Mutating a minibinder against an archaeal flavin reductase family protein

The target was a flavin reductase family protein from Candidatus Bathyarchaeota archaeon.

Target sequence: MILEDVFRYTDKVYNHLYGEGLLLGSVSKGGAYNLMTIGWGFLGIIWRKPCFIVAVRPSRYTHRLIEETNVFTVNVLPKGMEHIASYCGSVSGREHDKLSELKIKASRGVKVDAPVIHGCPIVYECIVRYRFKLDRDKIPRDVMVIAYPSDDFHTLYLGEIVYMHVDNSMINLL

Starting binder sequence: MPLSIATQERMLRIARRLVRRYRADPSPANKERLFREILPMLRRLQDSNGDDGYYDNQLINLLFDVA

The predicted pose of the binder on its target:
């Protein structure tokens, strides 16, 4: 995997993050998949490896799954599928089989057991290499008031990108 | 007590309308009013929501966009 190729579409990925978000895929120890919509994240380089950092509140079902299995995927939806992001962020995977309800197909990743969503122009497969919870003492007051009125400070998961899917037939819908 | 998807969608629609009202007449007083109106809805979403956070994140981002 060539480092330059991993970041080729980063500007478009950030447009999706700023818009309707991306789908964070996770898997339970029992093999059940979950999708959660995320709107905050970082593509970058540390330890000479490409990485995707994602933010997940401890209160979310996805947080438990990533703590259990240490892997995740980041799935970039094509234009026109924004309703999937809305739904995946509105109900819990504890109570819903979101894939069946939305009639979307997923496969196990090439490198990780987390779900790769079919039809996405881009999917990143990640292994958690580091994690940290945001420290109350270091968060600006204006951010505290907006994002953390009930605490629940995000855990940031630093995921090494170990595989990247690019669907050339879907890339024009990125 | 969990909130229905319909209630969460309604809260987001209300928040968007309040932001539009603020943007039509921005002032420090009107920003403070906007925050007083949105923050209770956001807290309710966060307290009741075992979900993966779409609607509370949307309200958060609306407030960041005007802060």
């Amino acid at each position: 995997m060539i480092l330059e190729d991993v970041f080729r579409y980063t500007d478009k990925v950030y447009n999706h993050l700023y818009g309707e978000g991306l789908l964070l895929g996770s898997v339970s120890k029992g093999g059940a998949y979950n999708l959660m919509t995320i709107g905050w994240g970082f593509l970058g380089i540390i330890w000479r490896k490409p990485c995707f950092i994602v933010a997940v509140r401890p209160s979310r079902y996805t947080h438990r799954l990533i703590e259990e299995t240490n892997v995740f995927t980041v799935n970039v939806l094509p234009k026109g599928m924004e309703h999937i992001a809305s739904y995946c962020g509105s109900v819990s995977g504890r109570e819903h089989d979101k894939l069946s309800e939305l009639k979307i197909k997923a496969s196990r990743g090439v490198k990780v057991d987390a779900p790769v969503i079919h039809g996405c122009p881009i999917v990143y497969e990640c292994i958690v290499r580091y994690r940290f919870k945001l420290d109350r003492d270091k968060i600006p007051r204006d951010v505290m008031v907006i994002a953390y009125p009930s605490d629940d400070f995000h855990t940031l998961y630093l995921g090494e990108i170990v595989y990247m899917h690019v669907d050339n037939s879907m890339i024009n819908l990125l | 007590m969990p909130l229905s998807i319909a209630t969460q969608e309604r809260m987001l629609r209300i928040a968007r309308r309040l932001v539009r009202r603020y943007r039509a007449d921005p002032s420090p007083a009107n920003k403070e009013r906007l925050f007083r109106e949105i923050l209770p809805m956001l807290r309710r979403l966060q307290d009741s929501n075992g979900d993966d956070g779409y609607y509370d994140n949307q309200l958060i981002n609306l407030l960041f966009d005007v802060a």

All structures and binding effects described here were predicted by computation, and none was measured.

The first variant changed binder leucine 39 to isoleucine, in helix 2, and came out ahead in the prediction. The leucine had only grazed target Val145, while the isoleucine lightly touched Pro149 as well. Binder Gln46 gained packing against target Arg57 and a hydrogen bond to the backbone of Ala147, although binder Ile60 and Asn61 lost touch with target Trp40. The branched side chain may have helped by reseating the helix, since its own contacts were faint. This variant became the incumbent.

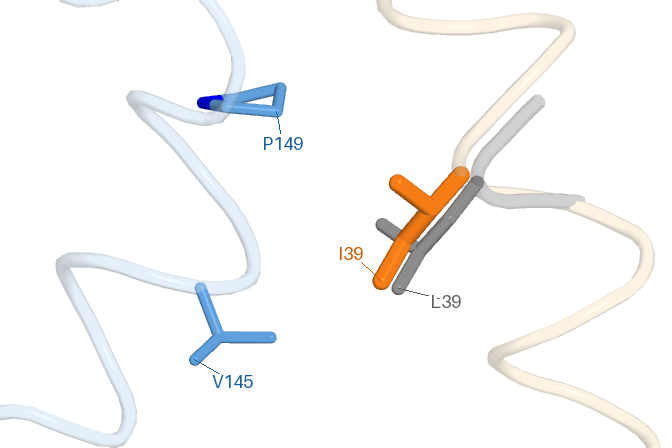
Leucine 39 to isoleucine near target Val145 and Pro149, with the old side chain gray, the new one orange and target residues blue. Dashes in these pictures mark polar contacts in a single prediction; the description keeps to bonds found in a majority of the models.

Mutating aspartate 51 to leucine, in the binder loop between helices 2 and 3, left predicted affinity about the same. The aspartate had formed a salt bridge with target Lys98 and hydrogen bonds to Asn34 and the backbones of Tyr61, Thr62 and Gly93. Leucine gave these up, resting on target Ser90 and bonding to Arg60 through its backbone. New backbone bonds from binder Gly50 and Asp52 to target Val91 and Gly89 may have compensated. The incumbent stayed.

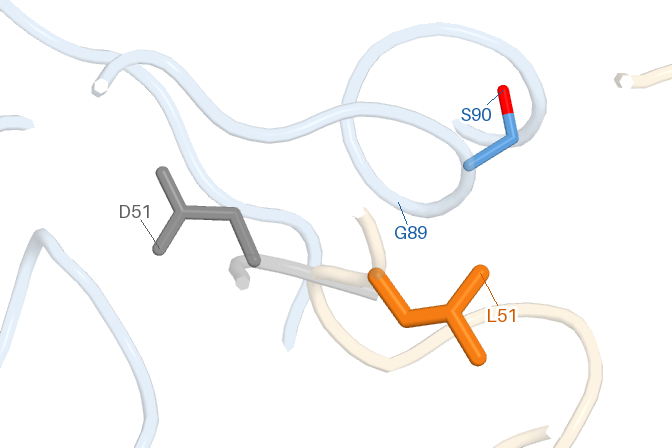
Aspartate 51 to leucine near target Gly89 and Ser90, with the old binder laid onto the new pose.

A variant with glycine 50 to threonine and glycine 53 to lysine, in the same loop, was inferior by the score. Thr50 packed against target Ser90 and Val91 but lacked the glycine's backbone bond to Tyr61. Lys53 kept a backbone bond to target Gly89 while bringing a positive charge close to Arg60. Repulsion or lost glycine flexibility could explain the result, and the two mutations were not separated.

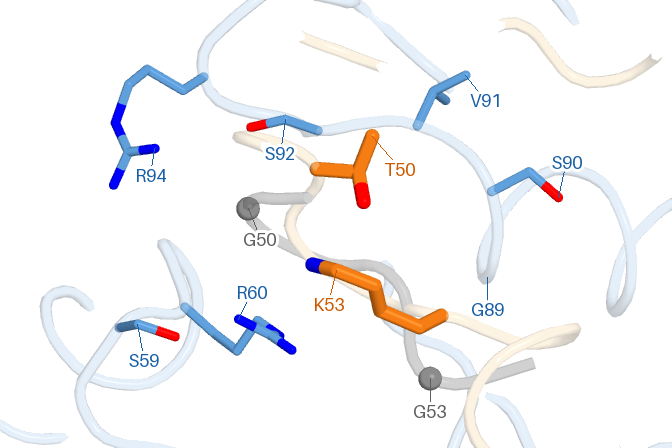
Glycine 50 to threonine and glycine 53 to lysine, with target Arg60, Gly89, Ser90 and Val91.

Aspartate 51 to threonine, aspartate 52 to tyrosine and aspartate 56 to histidine together lowered predicted affinity. Thr51 lost the salt bridge to target Lys98, and Tyr52 lay against Ser90 instead of Gly89. In helix 3, Asp56 had paired with target Arg57 and Arg60, whereas histidine merely brushed Arg57. Removing so much negative charge opposite basic residues was a plausible cause, though no single mutation could be blamed.

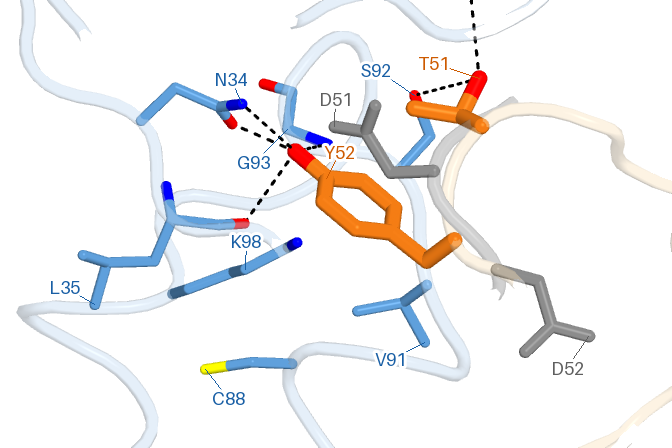
Aspartate 51 to threonine and aspartate 52 to tyrosine, with target Asn34, Val91, Ser92 and Lys98.

Leucine 63 to phenylalanine, in binder helix 3, was expected to hurt. Both side chains packed against target Ile146, so the larger ring found no new partner. Elsewhere, binder Gln8 lost its packing on target Ser90 and the loop exchanged backbone bonds. The ring may have fitted less well and shifted the binder, but the contacts gave no clear explanation.

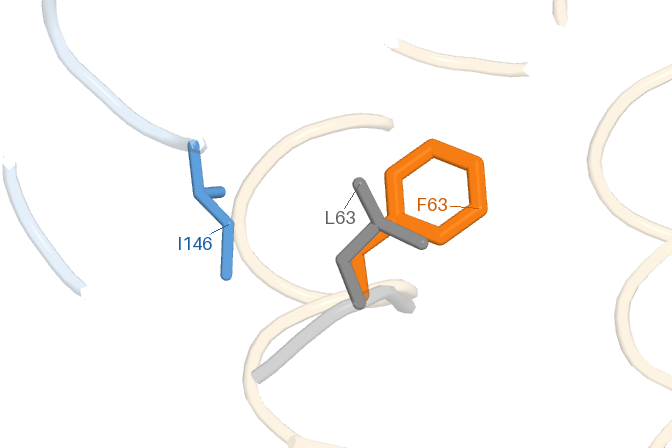
Leucine 63 to phenylalanine beside target Ile146.

Aspartate 51 to asparagine, paired with tyrosine 54 to isoleucine, fell behind in the prediction. Asn51 held only a backbone bond to target Arg60, although binder Asp52 took over the salt bridge with Lys98. At the start of helix 3, Tyr54 had lain against target Glu20, Thr37, Ser86 and Gly89. Isoleucine reached only Thr37 and Gly89, bonding to the backbone of the latter. Losing the ring's broad surface may have contributed.

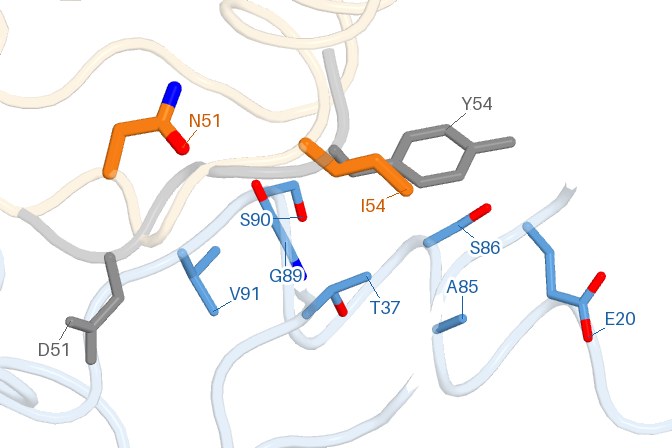
Aspartate 51 to asparagine and tyrosine 54 to isoleucine, with target Glu20, Thr37, Ser86 and Gly89.

Predicted affinity fell with arginine 43 to tyrosine and aspartate 51 to glycine. In helix 2, Tyr43 still packed against target Pro149 but lacked the arginine's hydrogen bond to its backbone. Gly51 shed the aspartate's polar network, and binder Gln8 came away from target Ser90. Since leucine had been tolerated at position 51, loss of that network alone seemed an incomplete explanation.

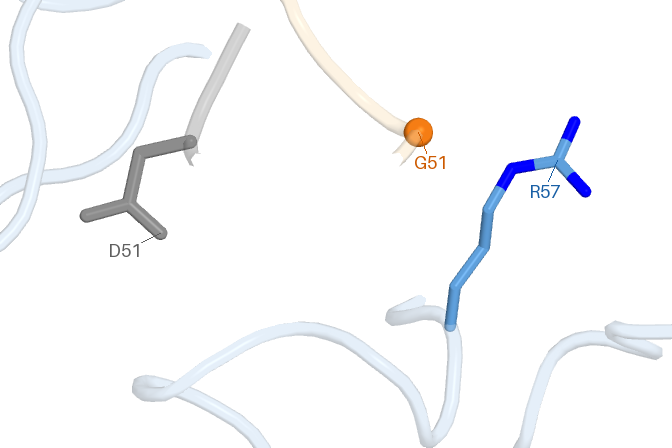
Aspartate 51 to glycine, with target Arg57 drawn and the old binder laid onto the new pose.

The combination of aspartate 47 to methionine, aspartate 51 to tyrosine and tyrosine 55 to glutamate was inferior by the score. Asp47, in helix 2, had hydrogen bonded to target Ser150, and the nonpolar methionine found no lasting partner. Tyr51 touched only target Ser92. In helix 3, Glu55 replaced ring packing on target Ser90 with a hydrogen bond, which apparently did not offset the losses.

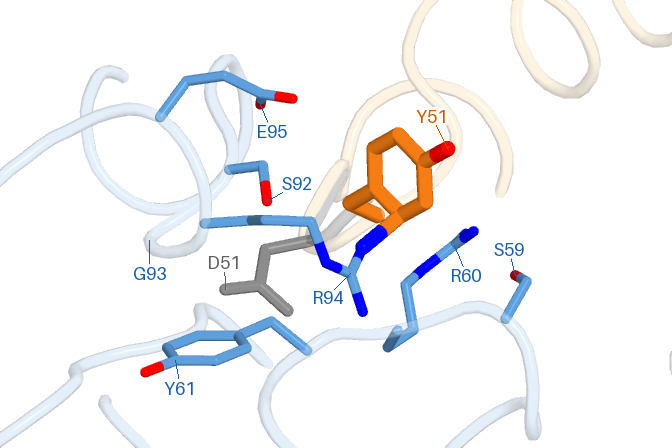
Aspartate 51 to tyrosine, with target Arg60, Tyr61, Ser92 and Gly93.

Isoleucine 5 to valine, phenylalanine 35 to histidine and tyrosine 54 to phenylalanine made no clear difference to the prediction, and the incumbent was retained. In helix 1, the shorter Val5 kept target Tyr87 but no longer reached Val91. His35, in helix 2, packed against target Ile146 as before. Phe54 preserved all the tyrosine's packing partners, suggesting that the ring mattered more than its hydroxyl.

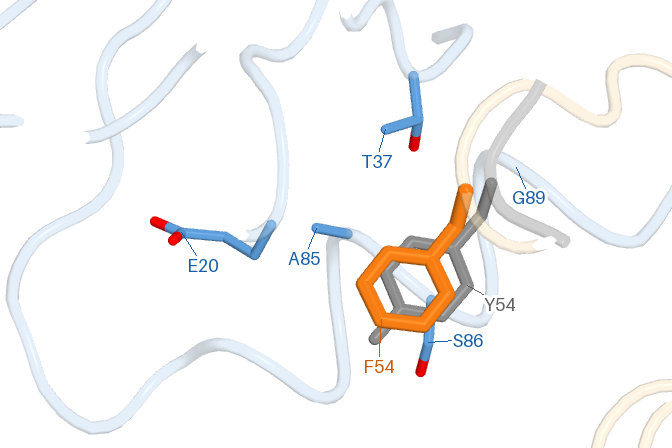
Tyrosine 54 to phenylalanine, with target Glu20, Thr37, Ser86 and Gly89.

A variant carrying isoleucine 39 to histidine, leucine 42 to tyrosine and isoleucine 60 to threonine came out behind in the prediction. His39 packed against target Pro149, and Tyr42, also in helix 2, settled onto Ile146 and Pro149 with a hydrogen bond to the Ile146 backbone. Thr60 in helix 3 kept target Ala147 but traded Ile146 for Trp40. Despite the added contacts, polar groups may have been costly to bury against this largely nonpolar patch.

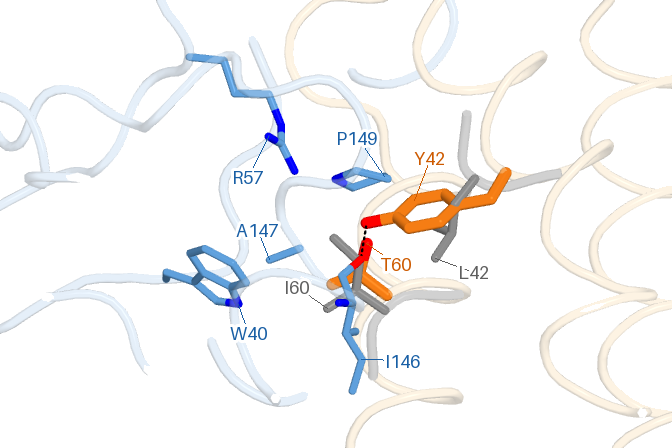
Isoleucine 60 to threonine and leucine 42 to tyrosine, with target Trp40, Ile146, Ala147 and Pro149.

Predicted affinity fell steeply with glutamine 46 to glutamate, tyrosine 54 to glutamine and aspartate 65 to phenylalanine. The variant could not be placed reliably on the target, so its contacts were unknown. Gln46 had hydrogen bonded to the backbone of target Ala147, and glutamate cannot normally donate such a bond. The ring at position 54 was also gone, while Asp65 in helix 3 had only skimmed target Tyr18. The first two mutations were therefore the likelier causes.

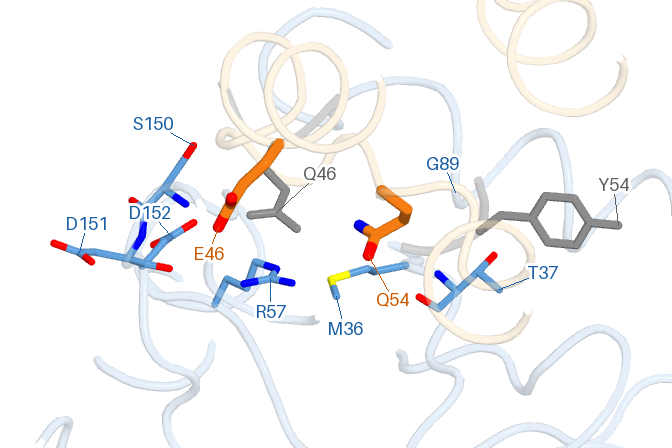
Tyrosine 54 to glutamine and glutamine 46 to glutamate, laid onto the earlier design's pose, with target Thr37, Arg57, Gly89 and Ser150.

Arginine 43 to glutamine scored about level with the incumbent and was not kept. Glutamine still packed against target Pro149 but made no hydrogen bond to its backbone. Neither that bond nor the positive charge appeared important.

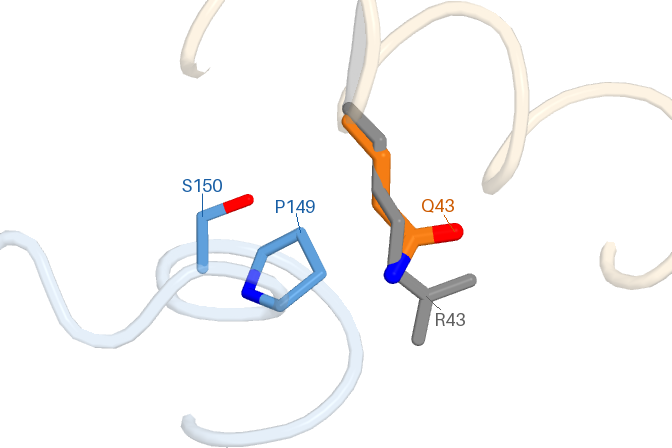
Arginine 43 to glutamine beside target Pro149 and Ser150.

Glutamine 8 to methionine, in helix 1, together with tyrosine 55 to histidine, was superior by the score. Both positions packed against target Ser90 before and after, and Met8 gave up a hydrogen bond to its backbone. Binder Asp52 gained a backbone bond to target Gly89, packing on Val91 and a salt bridge with Lys98. A different fit around Ser90 may have seated the loop better, though neither mutation was tested alone. Both were carried forward in the new incumbent.

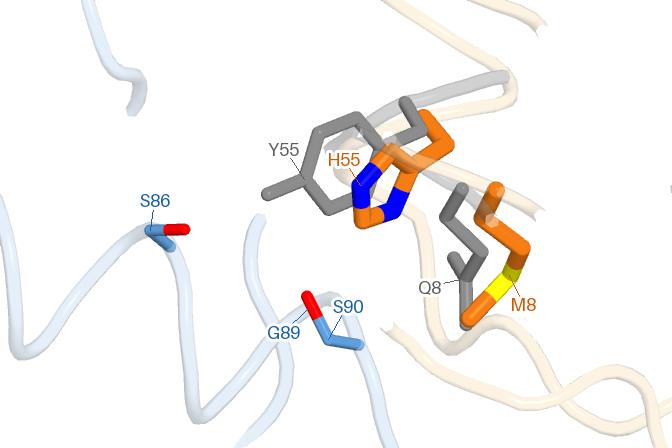
Tyrosine 55 to histidine and glutamine 8 to methionine, with target Ser86, Gly89 and Ser90.

Tyrosine 54 to serine put the variant far behind in the prediction. Serine retained the backbone bond and packing with target Gly89 but did not reach Ser86. Binder Gln46, Asp47 and Asp52 also lost their hydrogen bonds to target Ala147, Ser150 and Gly89, respectively. This single mutation suggested that the ring steadied the wider interface, consistent with the tolerance of phenylalanine and the poorer variants carrying isoleucine or glutamine.

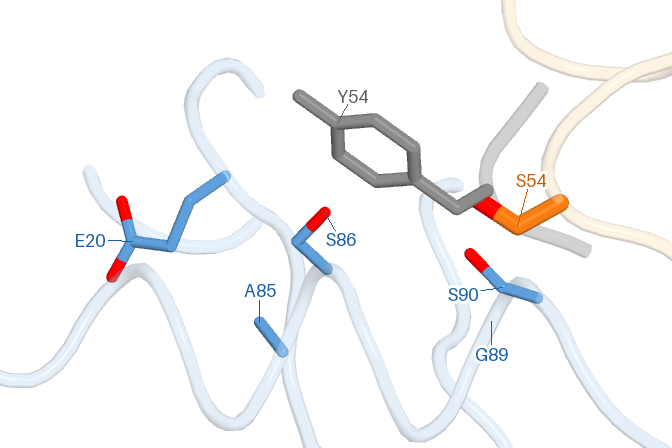
Tyrosine 54 to serine, with target Glu20, Ala85, Ser86 and Gly89.

Predicted affinity rose with glutamate 9 to arginine, glutamine 58 to arginine and alanine 67 to glutamine. In helix 1, Glu9 had grazed target Ser86, and Arg9 made no persistent contact. In helix 3, Arg58 replaced a faint touch on target Gly19 with a salt bridge to Glu20. At the binder's C terminus, where alanine had scarcely reached target Ile146, Gln67 packed against it and Asp142 and hydrogen bonded to the Asp142 backbone. These longer polar side chains plausibly extended the interface, although their shares were not isolated. All three mutations entered the incumbent.

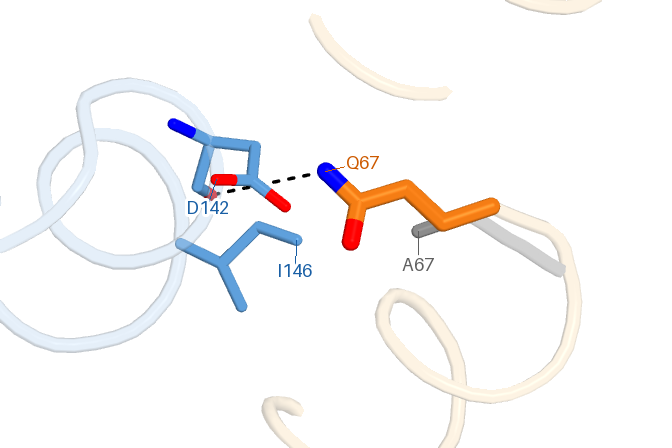
Alanine 67 to glutamine beside target Asp142 and Ile146.

Asparagine 49 to glycine, aspartate 56 to glutamate and isoleucine 60 to alanine left predicted affinity essentially unchanged, so the incumbent stood. Loop residue 49 touched the target only lightly in either form. Glu56 kept the salt bridges to target Arg57 and Arg60, suggesting that charge counted for more than length. Ala60 lost most of the packing on target Ile146 and Ala147, perhaps offset by binder Leu42 and Arg43 settling against Ile146 and Pro149.

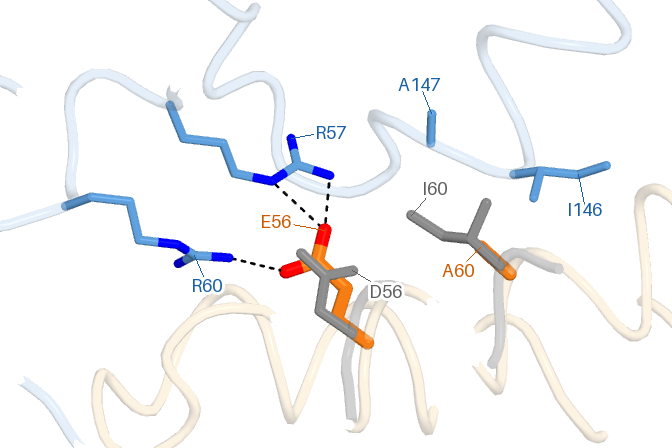
Aspartate 56 to glutamate and isoleucine 60 to alanine, with target Arg57, Arg60, Ile146 and Ala147.

The best design overall carried glutamine 8 to methionine, glutamate 9 to arginine, leucine 39 to isoleucine, tyrosine 55 to histidine, glutamine 58 to arginine and alanine 67 to glutamine. It came out far ahead of the starting binder in the prediction, with a confidently modelled interface.

Final binder sequence: MPLSIATMRRMLRIARRLVRRYRADPSPANKERLFREIIPMLRRLQDSNGDDGYHDNRLINLLFDVQ

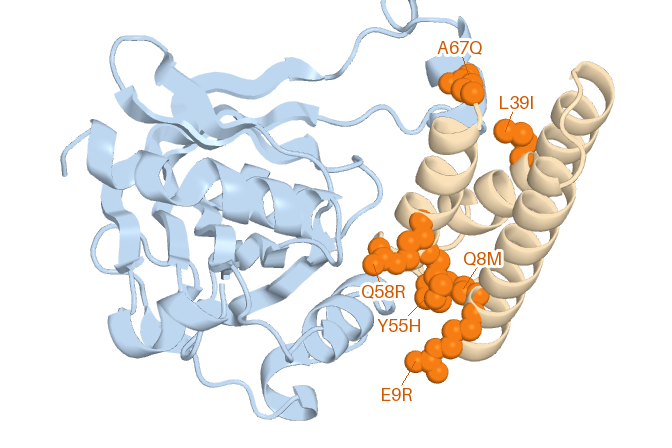
The final complex, with the target pale blue, the binder pale orange and side chains that differ from the start as orange spheres.

Most clearly, the predictions favored an aromatic ring at binder position 54, against target Ser86 and Gly89. The preceding loop bonded to the target's backbone through Gly50, Asp52 and Gly53. Acidic side chains at binder positions 52 and 56 suited target Lys98, Arg57 and Arg60, while position 51 tolerated losing its charge to leucine. Methionine 8 with histidine 55 was preferred around target Ser90.

On the target's Val143 to Pro149 stretch, the favored design placed binder Phe35, Ile39, Ile60, Leu63 and Phe64, although variants with histidine at 35 or alanine at 60 held level. Binder Gln46 and Asp47 supplied hydrogen bonds to target Ala147 and Ser150. At the edges, binder Arg58 facing target Glu20 and Gln67 facing Asp142 were favored as part of a group.

The predictions argued against removing the ring at binder position 54 or enlarging Leu63 to phenylalanine. Less certainly, because the mutations came in groups, they disfavored replacing the loop glycines, putting positive charge near target Arg60, stripping several acidic residues at once, and crowding polar groups onto the patch around target Ile146.